# Tuning a nanobody against a polymerase beta nucleotidyltransferase domain

The target was a bacterial protein containing a polymerase beta nucleotidyltransferase domain, and the sequence used may be just one domain of it. The site spanned strands, neighbouring helices and the loops around them.

Target sequence: MKFDKAVLFGSYVAGRPEEYSDIDIGLFMDRLDDNVDYLKLMSSLYHVAMEIDVLIEPHLFIREEDKSGFGEEIEKKGVVIEENR

Starting nanobody: EVQLVESGGGLVQPGGSLRLSCAASGFTYRSIGAAWFRQAPGKEREGVSGINIFSGRTYYADSVKGRFTISSDNAKNTVYLQMNSLRPEDTAVYYCARPGYFRGFRLYEGWYDYWGKGTLVTVSS

Here is the predicted structure of the unmutated complex.
């Protein structure tokens, strides 16, 4: 895995996407790696997440592709649950 | 480069139907979330519907629930909004939006990195 930080953030994200509360986990990395099959990676992450809790939704944040700045906001304000530097 | 192109807008009578399309191109990797927003004249842009293409989860604003259906054709990298039983208050510019790679949807504008230019829907007699 190429990501270096995992952040919990779902309960303070604005809006009402569903009636159920999601548990959003943001997985951060600096840049995309062309040698990685990200569809396979995300499929595996969704499977693992659903085995833990069906409300967990993993999201991949690429810092170099953060045009909206939302990833930066989440990285600052979310609850860090894993950090590997 | 990433582009989102909406189509299918137009003038329709109350009670009519329209199908909006949002074709995406230029993604290195596919985003899994997509949403439709709309902005009526003099109003702030609001969330209409969203879909997680990976899980199949969908959301609809209360004002459109039961009348609008969001769907996707993953082979064409296209998201649709089927709008039935249209009302004058549905008149707005409709925008499709997608987050960066491998994120779901949220009906919060700041979530999205990529936006289409919009397609006008006018519901009038």
């Amino acid at each position: 895995m190429k990501f270096d930080k995992a952040v919990l953030f779902g309960s303070y994200v604005a809006g009402r996407p569903e009636e159920y509360s999601d548990i959003d986990i943001g997985l951060f990395m600096d840049r995309l790696d062309d040698n990685v099959d990200y569809l396979k990676l995300m499929s595996s992450l969704y499977h693992v997440a659903m085995e833990i809790d069906v409300l967990i939704e993993p999201h991949l944040f690429i810092r170099e592709e953060d045009k909206s700045g939302f990833g930066e906001e989440i990285e600052k304000k979310g609850v860090v649950i894993e950090e590997n530097r | 480069e990433v582009q989102l192109v909406e189509s299918g807008g137009g003038l329709v009578q109350p009670g009519g139907s329209l199908r909006l399309s949002c074709a995406a191109s230029g993604f290195t990797y596919r985003s899994i979330g997509a949403a439709w927003f709309r902005q009526a004249p003099g109003k702030e842009r609001e969330g209409v519907s969203g879909i997680n293409i990976f899980s199949g989860r969908t959301y609809y604003a209360d004002s459109v629930k039961g009348r609008f259906t969001i769907s996707s054709d993953n082979a064409k990298n296209t998201v649709y909004l089927q709008m039935n039983s249209l009302r004058p208050e549905d008149t707005a510019v409709y925008y499709c939006a997608r987050p960066g790679y491998f994120r779901g949807f949220r009906l919060y504008e700041g979530w999205y990195d990529y936006w289409g230019k919009g397609t006008l829907v006018t519901v009038s007699s």

All structures and binding effects here were computed, and none was measured. Numbering runs sequentially along each chain, without an antibody scheme. Every substitution was in the nanobody, and each variant was made from the parent, meaning the best design up to that point.

## 1. Positions 57, 59 and 106

This variant had glycine in place of Arg57 and isoleucine in place of Tyr59 in CDR2, plus glutamate in place of Arg106 in CDR3. Its predicted affinity stood below the parent's. It removed two positive charges and added a negative one, but neither design could be placed reliably on the target, so the cause stayed open.

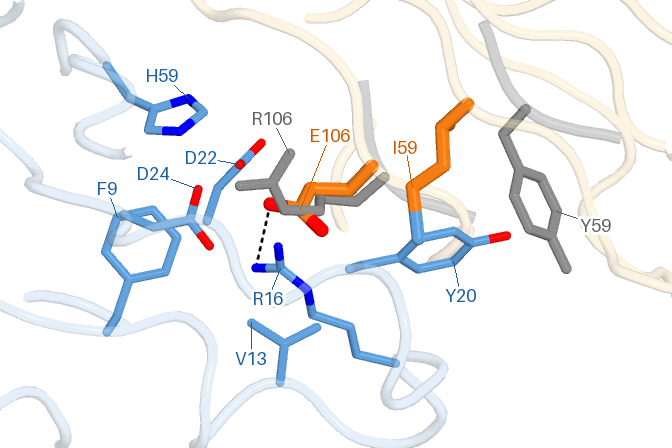
Glu106 and Ile59 near target Phe9, Asp22, Asp24 and His59, with old side chains gray, new ones orange and target residues blue. In every panel, a dashed line is a polar contact in that particular model; only those that persist from model to model count as bonds in the text.

## 2. Positions 29, 104 and 108

Phenylalanine in place of Tyr29 in CDR1, with alanine in place of Gly104 and lysine in place of Tyr108 in CDR3, disfavored predicted binding. The variant lost a hydroxyl, some backbone freedom and an aromatic ring. With no trustworthy pose, none could be singled out.

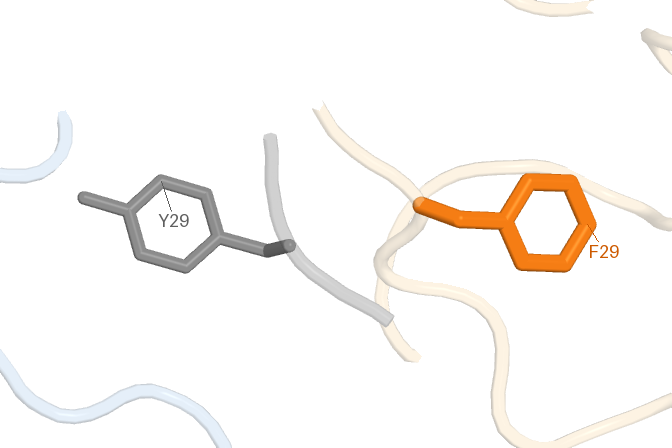
Phenylalanine in place of Tyr29, with the old binder overlaid on the new pose and no target residue near enough to draw.

## 3. Positions 29 and 54

With arginine in place of Tyr29 and isoleucine in place of CDR2's Phe54, modelled binding moved neither up nor down appreciably. Both poses were uncertain, so the tie said little about either aromatic ring. The starting design remained the parent.

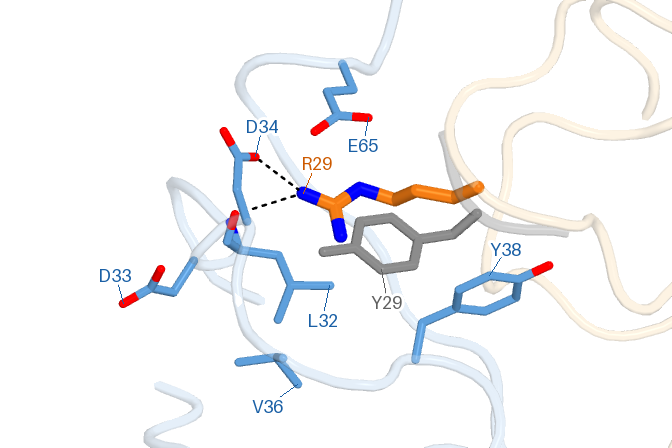
Arginine in place of Tyr29, near target Asp33, Asp34, Tyr38 and Glu65.

## 4. Positions 52, 54 and 114

After aspartate in place of Asn52 and leucine in place of Phe54 in CDR2, and threonine in place of Tyr114 in CDR3, expected affinity was lower than the parent's. An acid came in and two rings went out, but there were no dependable contacts to explain the drop.

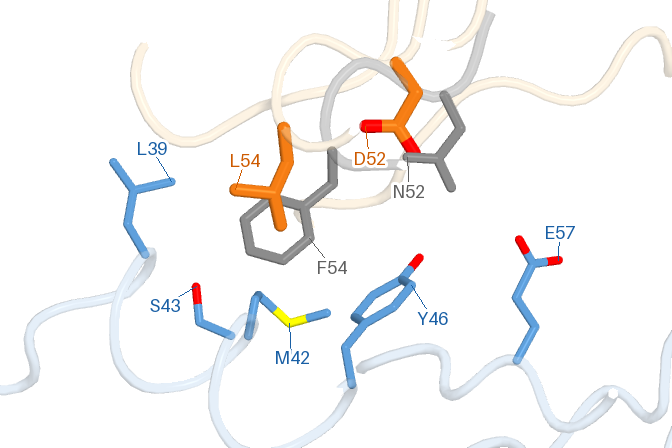
Leu54 and Asp52 with target Leu39, Met42, Tyr46 and Glu57.

## 5. Positions 58, 104 and 112

Arginine in place of CDR2's Thr58, tyrosine in place of Gly104 and glycine in place of Tyr112 worked against predicted binding. Moving both bulk and flexibility within CDR3 could have reshaped the loop, though the pose remained too uncertain to tell.

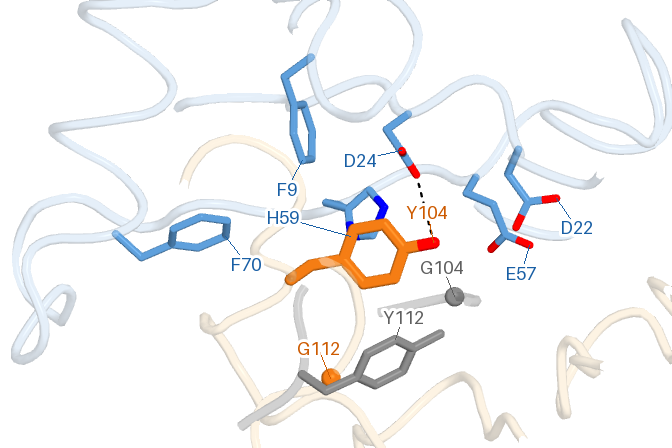
Tyr104 and Gly112 with target Phe9, Asp24, His59 and Phe70, the old binder overlaid on the new pose.

## 6. Positions 27, 31 and 101

With arginine in place of Phe27 and phenylalanine in place of Ser31 in CDR1, and glycine in place of Tyr101 in CDR3, modelled binding moved sharply upward. All three were carried forward.

A well-defined pose appeared for the first time. Arg27 formed a salt bridge with target Glu65, and the backbone of Gly101 hydrogen-bonded to the same glutamate. Phe31 made no consistent contact. Plausibly, removing the tyrosine let CDR3 approach while arginine supplied a complementary charge, but no substitution was tested alone.

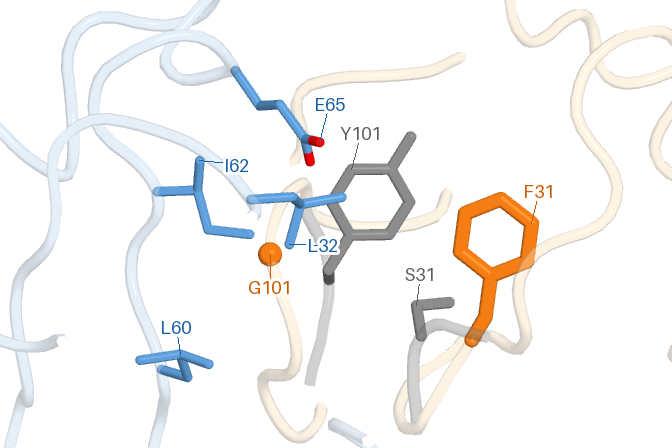
Gly101 and Phe31 with target Leu32, Leu60, Ile62 and Glu65.

## 7. Positions 55 and 114

With phenylalanine in place of both Ser55 in CDR2 and Tyr114, predicted affinity stood above the parent's, and this variant became the parent.

Ser55 had only grazed target Tyr46, whereas Phe55 lay against Tyr46 and Met50, a hydrophobic surface well suited to a ring. Position 114 rested on target Lys67 with or without its hydroxyl. That made Phe55 the likelier contributor, although this was not isolated. Elsewhere, binder Phe54 lost contact with target Leu39, and binder Phe102 with target Ile62.

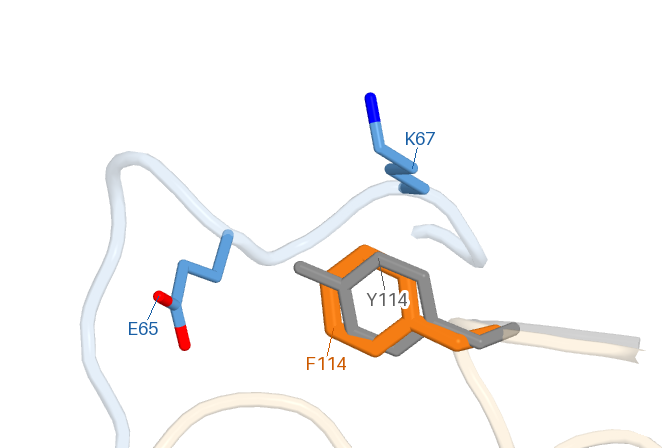
Phenylalanine in place of Tyr114, beside target Glu65 and Lys67.

## 8. Positions 100, 106 and 114

Glutamate in place of Gly100, tyrosine in place of Arg106 and histidine in place of Phe114, all in CDR3, strongly disfavored predicted binding. The pose became unreliable.

Arg106 had formed salt bridges with target Asp24 and Glu57 and a hydrogen bond to target His59, and a neutral tyrosine could not replace that charge pairing. Gly100 had sat lightly against target Leu60 and Glu65, where an added acid risked repulsion. Phe114's contact with target Lys67 was also disturbed.

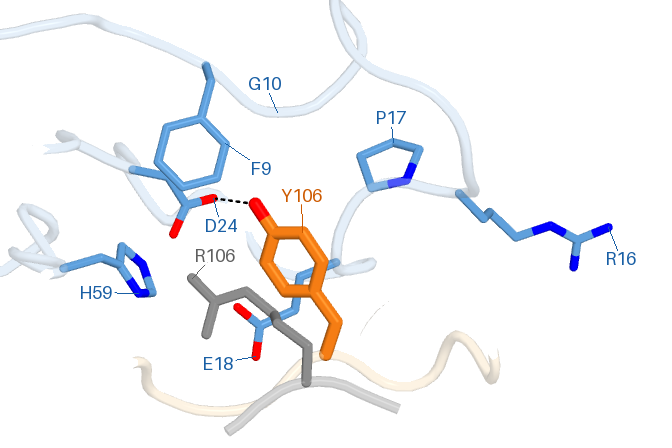
Tyrosine in place of Arg106, with target Phe9, Arg16, Asp24 and His59.

## 9. Positions 57, 106 and 110

With phenylalanine in place of Arg57, leucine in place of Arg106 and methionine in place of CDR3's Gly110, computed binding fell steeply, leaving no dependable pose.

Arg57 had only brushed target Tyr20 and Tyr46, and Gly110 had bonded to target Ser68 through its backbone. The clearest chemical loss was again at 106, since leucine offered the target's acids neither charge nor hydrogen bonds.

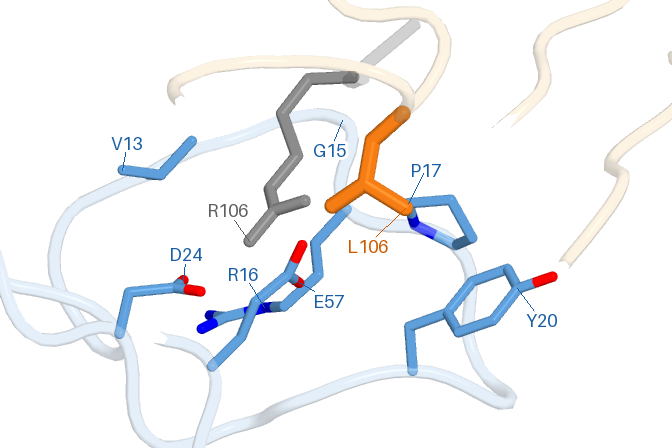
Leucine in place of Arg106, overlaid on the earlier design's pose, near target Val13, Tyr20, Asp24 and Glu57.

## 10. Positions 55 and 104

After isoleucine in place of Phe55 and tyrosine in place of Gly104, expected affinity was far below the parent's, and the nanobody could no longer be placed with confidence.

Gly104's backbone had hydrogen-bonded to target His59, a close approach that may have left no room for a side chain. Branched isoleucine may also have covered target Tyr46 and Met50 less well than a flat ring.

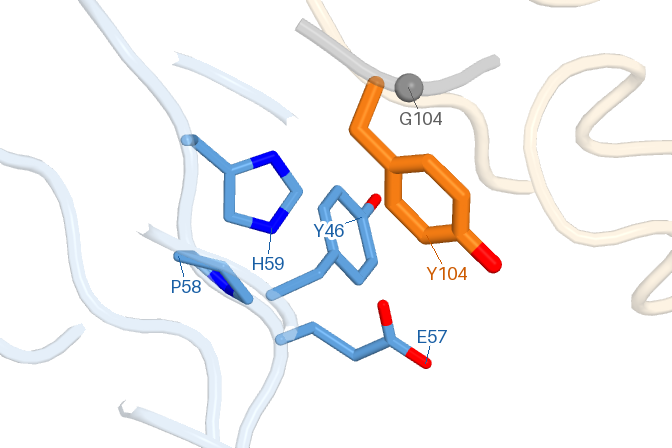
Tyrosine in place of Gly104, with target Tyr46, Glu57, Pro58 and His59.

## 11. Positions 107, 113 and 114

Methionine in place of Leu107, tyrosine in place of Asp113 and aspartate in place of Phe114, all in CDR3, weighed heavily against predicted binding. No credible pose remained.

Despite sitting near the like charge of target Asp66, Asp113 had hydrogen-bonded to the backbone of target Lys67 and Ser68 and to the serine's side chain. Tyrosine probably could not reproduce that compact network. Aspartate at 114 also gave up the ring against target Lys67. Leu107 had bonded to target Gly15 backbone to backbone, which methionine could in principle do too.

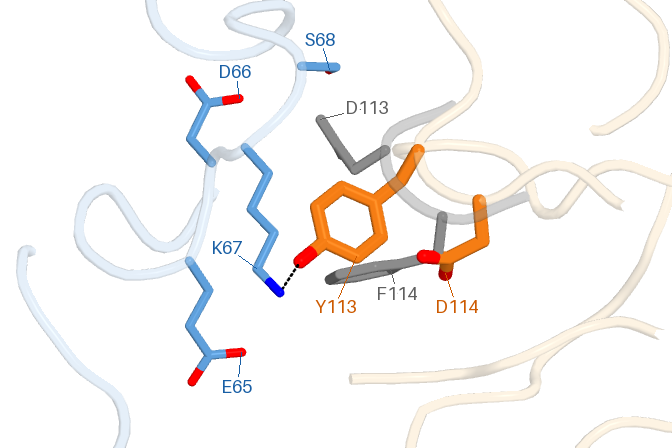
Tyr113 and Asp114 with target Glu65, Asp66, Lys67 and Ser68.

## 12. Positions 29 and 102

With glutamine in place of Tyr29 and tyrosine in place of CDR3's Phe102, modelled binding moved far downward and the pose became doubtful.

Tyr29 had made no lasting contact. Phe102 had nestled among target Leu32, Tyr38, Met42 and Leu60, with a backbone hydrogen bond to the backbone of Leu60. Burying a hydroxyl in such a greasy pocket is often costly, which made Tyr102 the stronger suspect.

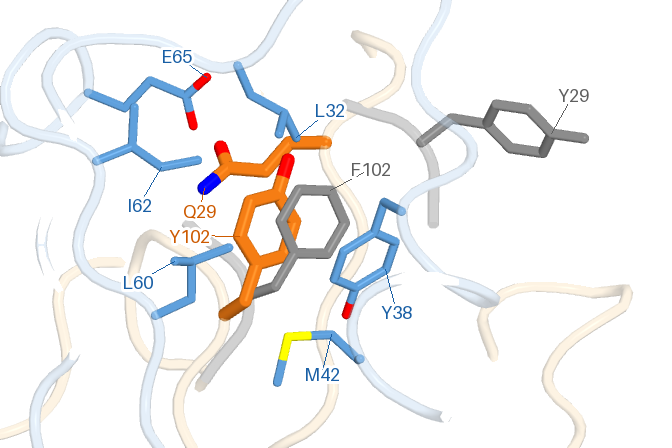
Tyr102 and Gln29 with target Leu32, Tyr38, Met42 and Leu60.

## 13. Positions 55, 103 and 110

With tryptophan in place of Phe55, tyrosine in place of CDR3's Arg103 and leucine in place of Gly110, predicted affinity stood well below the parent's, without a reliable pose.

Arg103 had lain along target His59, Leu60 and Phe61, and a rigid ring might not follow that strand as a long, flexible chain could. Extra bulk could also have disturbed position 55 on target Tyr46 and Met50, or the backbone bond from 110 to target Ser68.

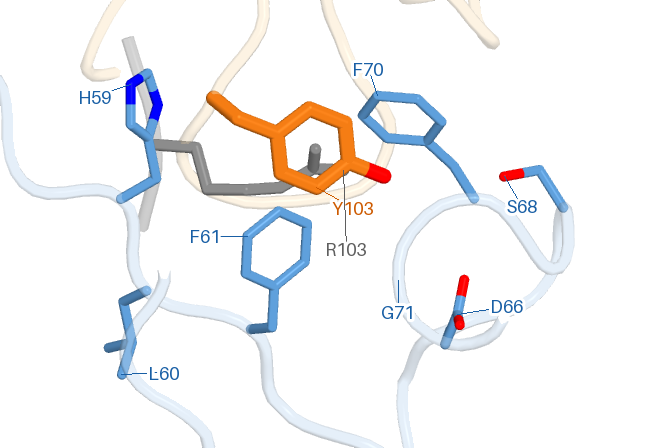
Tyrosine in place of Arg103, with target His59, Leu60, Phe61 and Phe70.

## 14. Positions 55, 57 and 103

Tryptophan in place of Phe55, phenylalanine in place of Arg57 and asparagine in place of Arg103 greatly disfavored computed binding, and the placement was again uncertain.

Asparagine was probably too short to cover the target strand as Arg103 had. However, Trp55 was shared with the previous variant, and both new CDR2 rings sat at positions that had touched target Tyr46, so crowding there was another possibility.

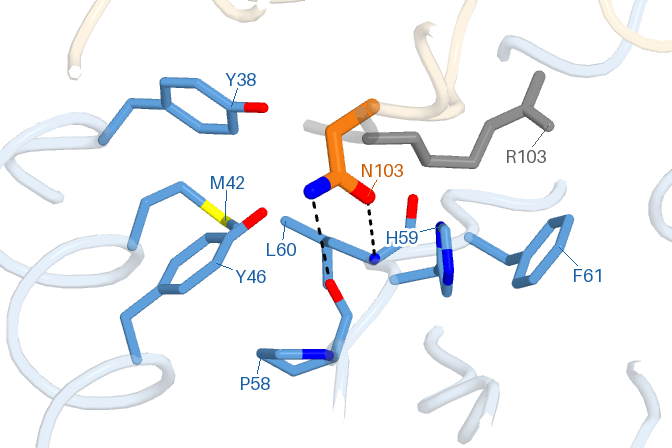
Asparagine in place of Arg103, with target Pro58, His59, Leu60 and Phe61.

## 15. Positions 32, 55 and 102

With serine in place of CDR1's Ile32, tryptophan in place of Phe55 and tyrosine in place of Phe102, modelled binding dropped sharply and no firm pose emerged.

Ile32 had rested against target Leu39 and Met42, which a small polar serine would cover poorly. All three substitutions altered hydrophobic contacts with the target's helical face, and their effects could not be separated.

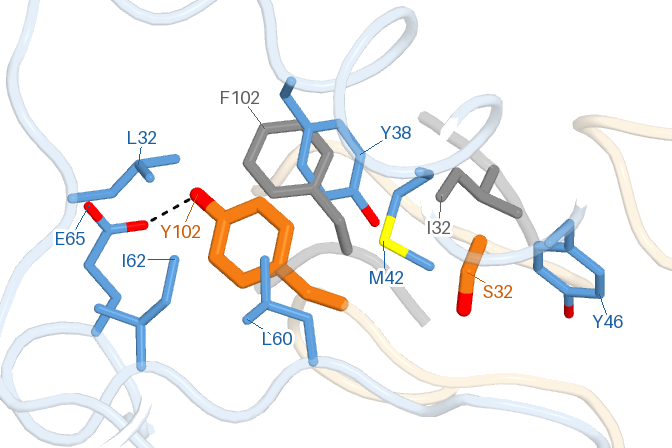
Tyr102 and Ser32 with target Leu32, Tyr38, Met42 and Leu60.

## 16. Positions 30, 55 and 102

After leucine in place of CDR1's Arg30 and tyrosine in place of both Phe55 and Phe102, expected affinity was far lower than the parent's.

Here the pose survived. Leu30 still touched target Leu39, Tyr55 still lay on target Tyr46 and Met50, and Tyr102 kept the pocket contacts and backbone bond. Binder Tyr59 lost contact with target Pro17, but the contacts did not really explain so large a fall. A buried hydroxyl at 102 would fit all three variants that carried it, though it was never tested alone.

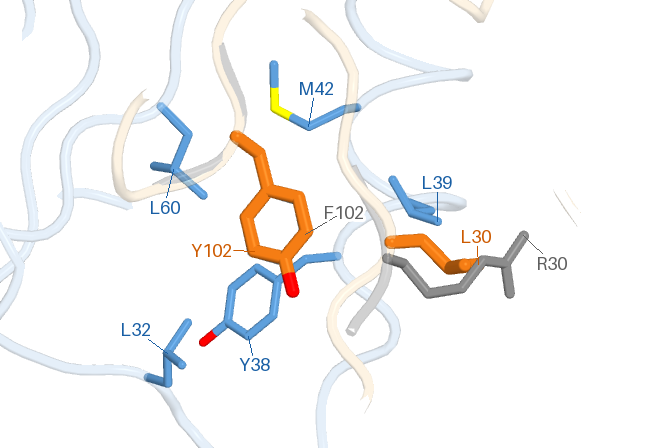
Tyr102 and Leu30 with target Leu32, Tyr38, Leu39, Met42 and Leu60.

## 17. Positions 29, 54 and 110

Glutamine in place of Tyr29, threonine in place of Phe54 and histidine in place of Gly110 favored predicted binding, and all three were kept.

Where Tyr29 had no stable partner, Gln29 hydrogen-bonded to the backbone of target Val36 and Tyr38 and leaned on Tyr38. Its presence here strengthened the case against Tyr102 in variant 12. His110 retained the backbone bond to target Ser68, while adding contact with target Phe70 and a hydrogen bond to target Glu73, so this position could accept a side chain.

Thr54 gave up the ring's contacts with target Met42, Ser43 and Tyr46 and only skimmed Leu39, while binder Phe55 gained target Ser43. Binder Tyr59 again left target Pro17, suggesting that contact was dispensable. The gain belonged to the three substitutions together.

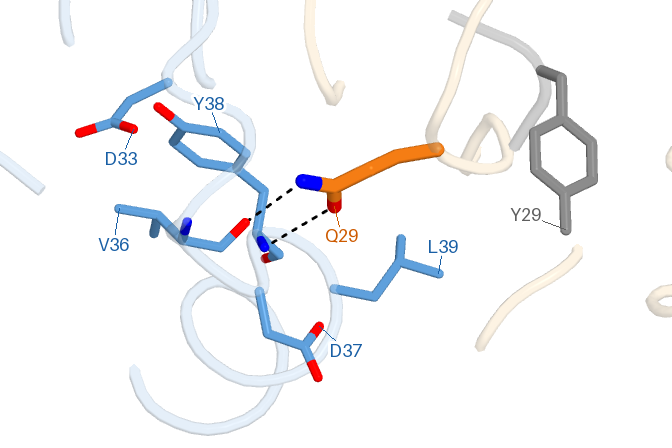
Glutamine in place of Tyr29, with target Val36, Asp37, Tyr38 and Leu39, the old binder overlaid on the new pose.

## What the predictions favored

Variant 17 was the best design overall, with a confidently modelled interface and far better predicted binding than the start. It combined the substitutions of variants 6, 7 and 17.

Final nanobody: EVQLVESGGGLVQPGGSLRLSCAASGRTQRFIGAAWFRQAPGKEREGVSGINITFGRTYYADSVKGRFTISSDNAKNTVYLQMNSLRPEDTAVYYCARPGGFRGFRLYEHWYDFWGKGTLVTVSS

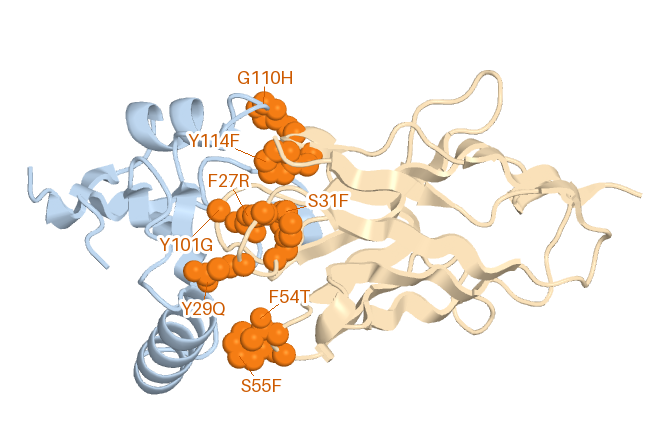
The whole final complex, with the target pale blue, the binder pale orange and side chains that differ from the start as orange spheres.

Because substitutions always came in groups, the preferences at single positions are inferences. On the target's hydrophobic surfaces, the predictions favored nonpolar partners: Phe102 among target Leu32, Tyr38, Leu39 and Leu60, Ile32 on target Leu39 and Met42, and Phe55 on target Ser43 and Tyr46. The binder's Tyr108 and Trp111 covered target Phe70, and its Phe114 rested on target Glu65 and Lys67.

The target's acids were best met with arginine, at 27 for Glu65 and at 106 for Asp22, Asp24 and Glu57. Close backbone approaches favored glycine at 101 and 104, with the long Arg103 lying along the target strand. Around the edges, the predictions favored hydrogen-bonding side chains: Gln29 for the target backbone at Val36 and Tyr38, His110 for target Glu73, and Asp113 for the target's Lys67 and Ser68 loop.

The changes to avoid, each seen only in combinations that lowered predicted binding, were a hydroxyl on the ring at 102, bulk at 104, an acid at 100, loss of Arg103, Arg106 or Asp113, serine at 32, and isoleucine, tyrosine or tryptophan in place of Phe55.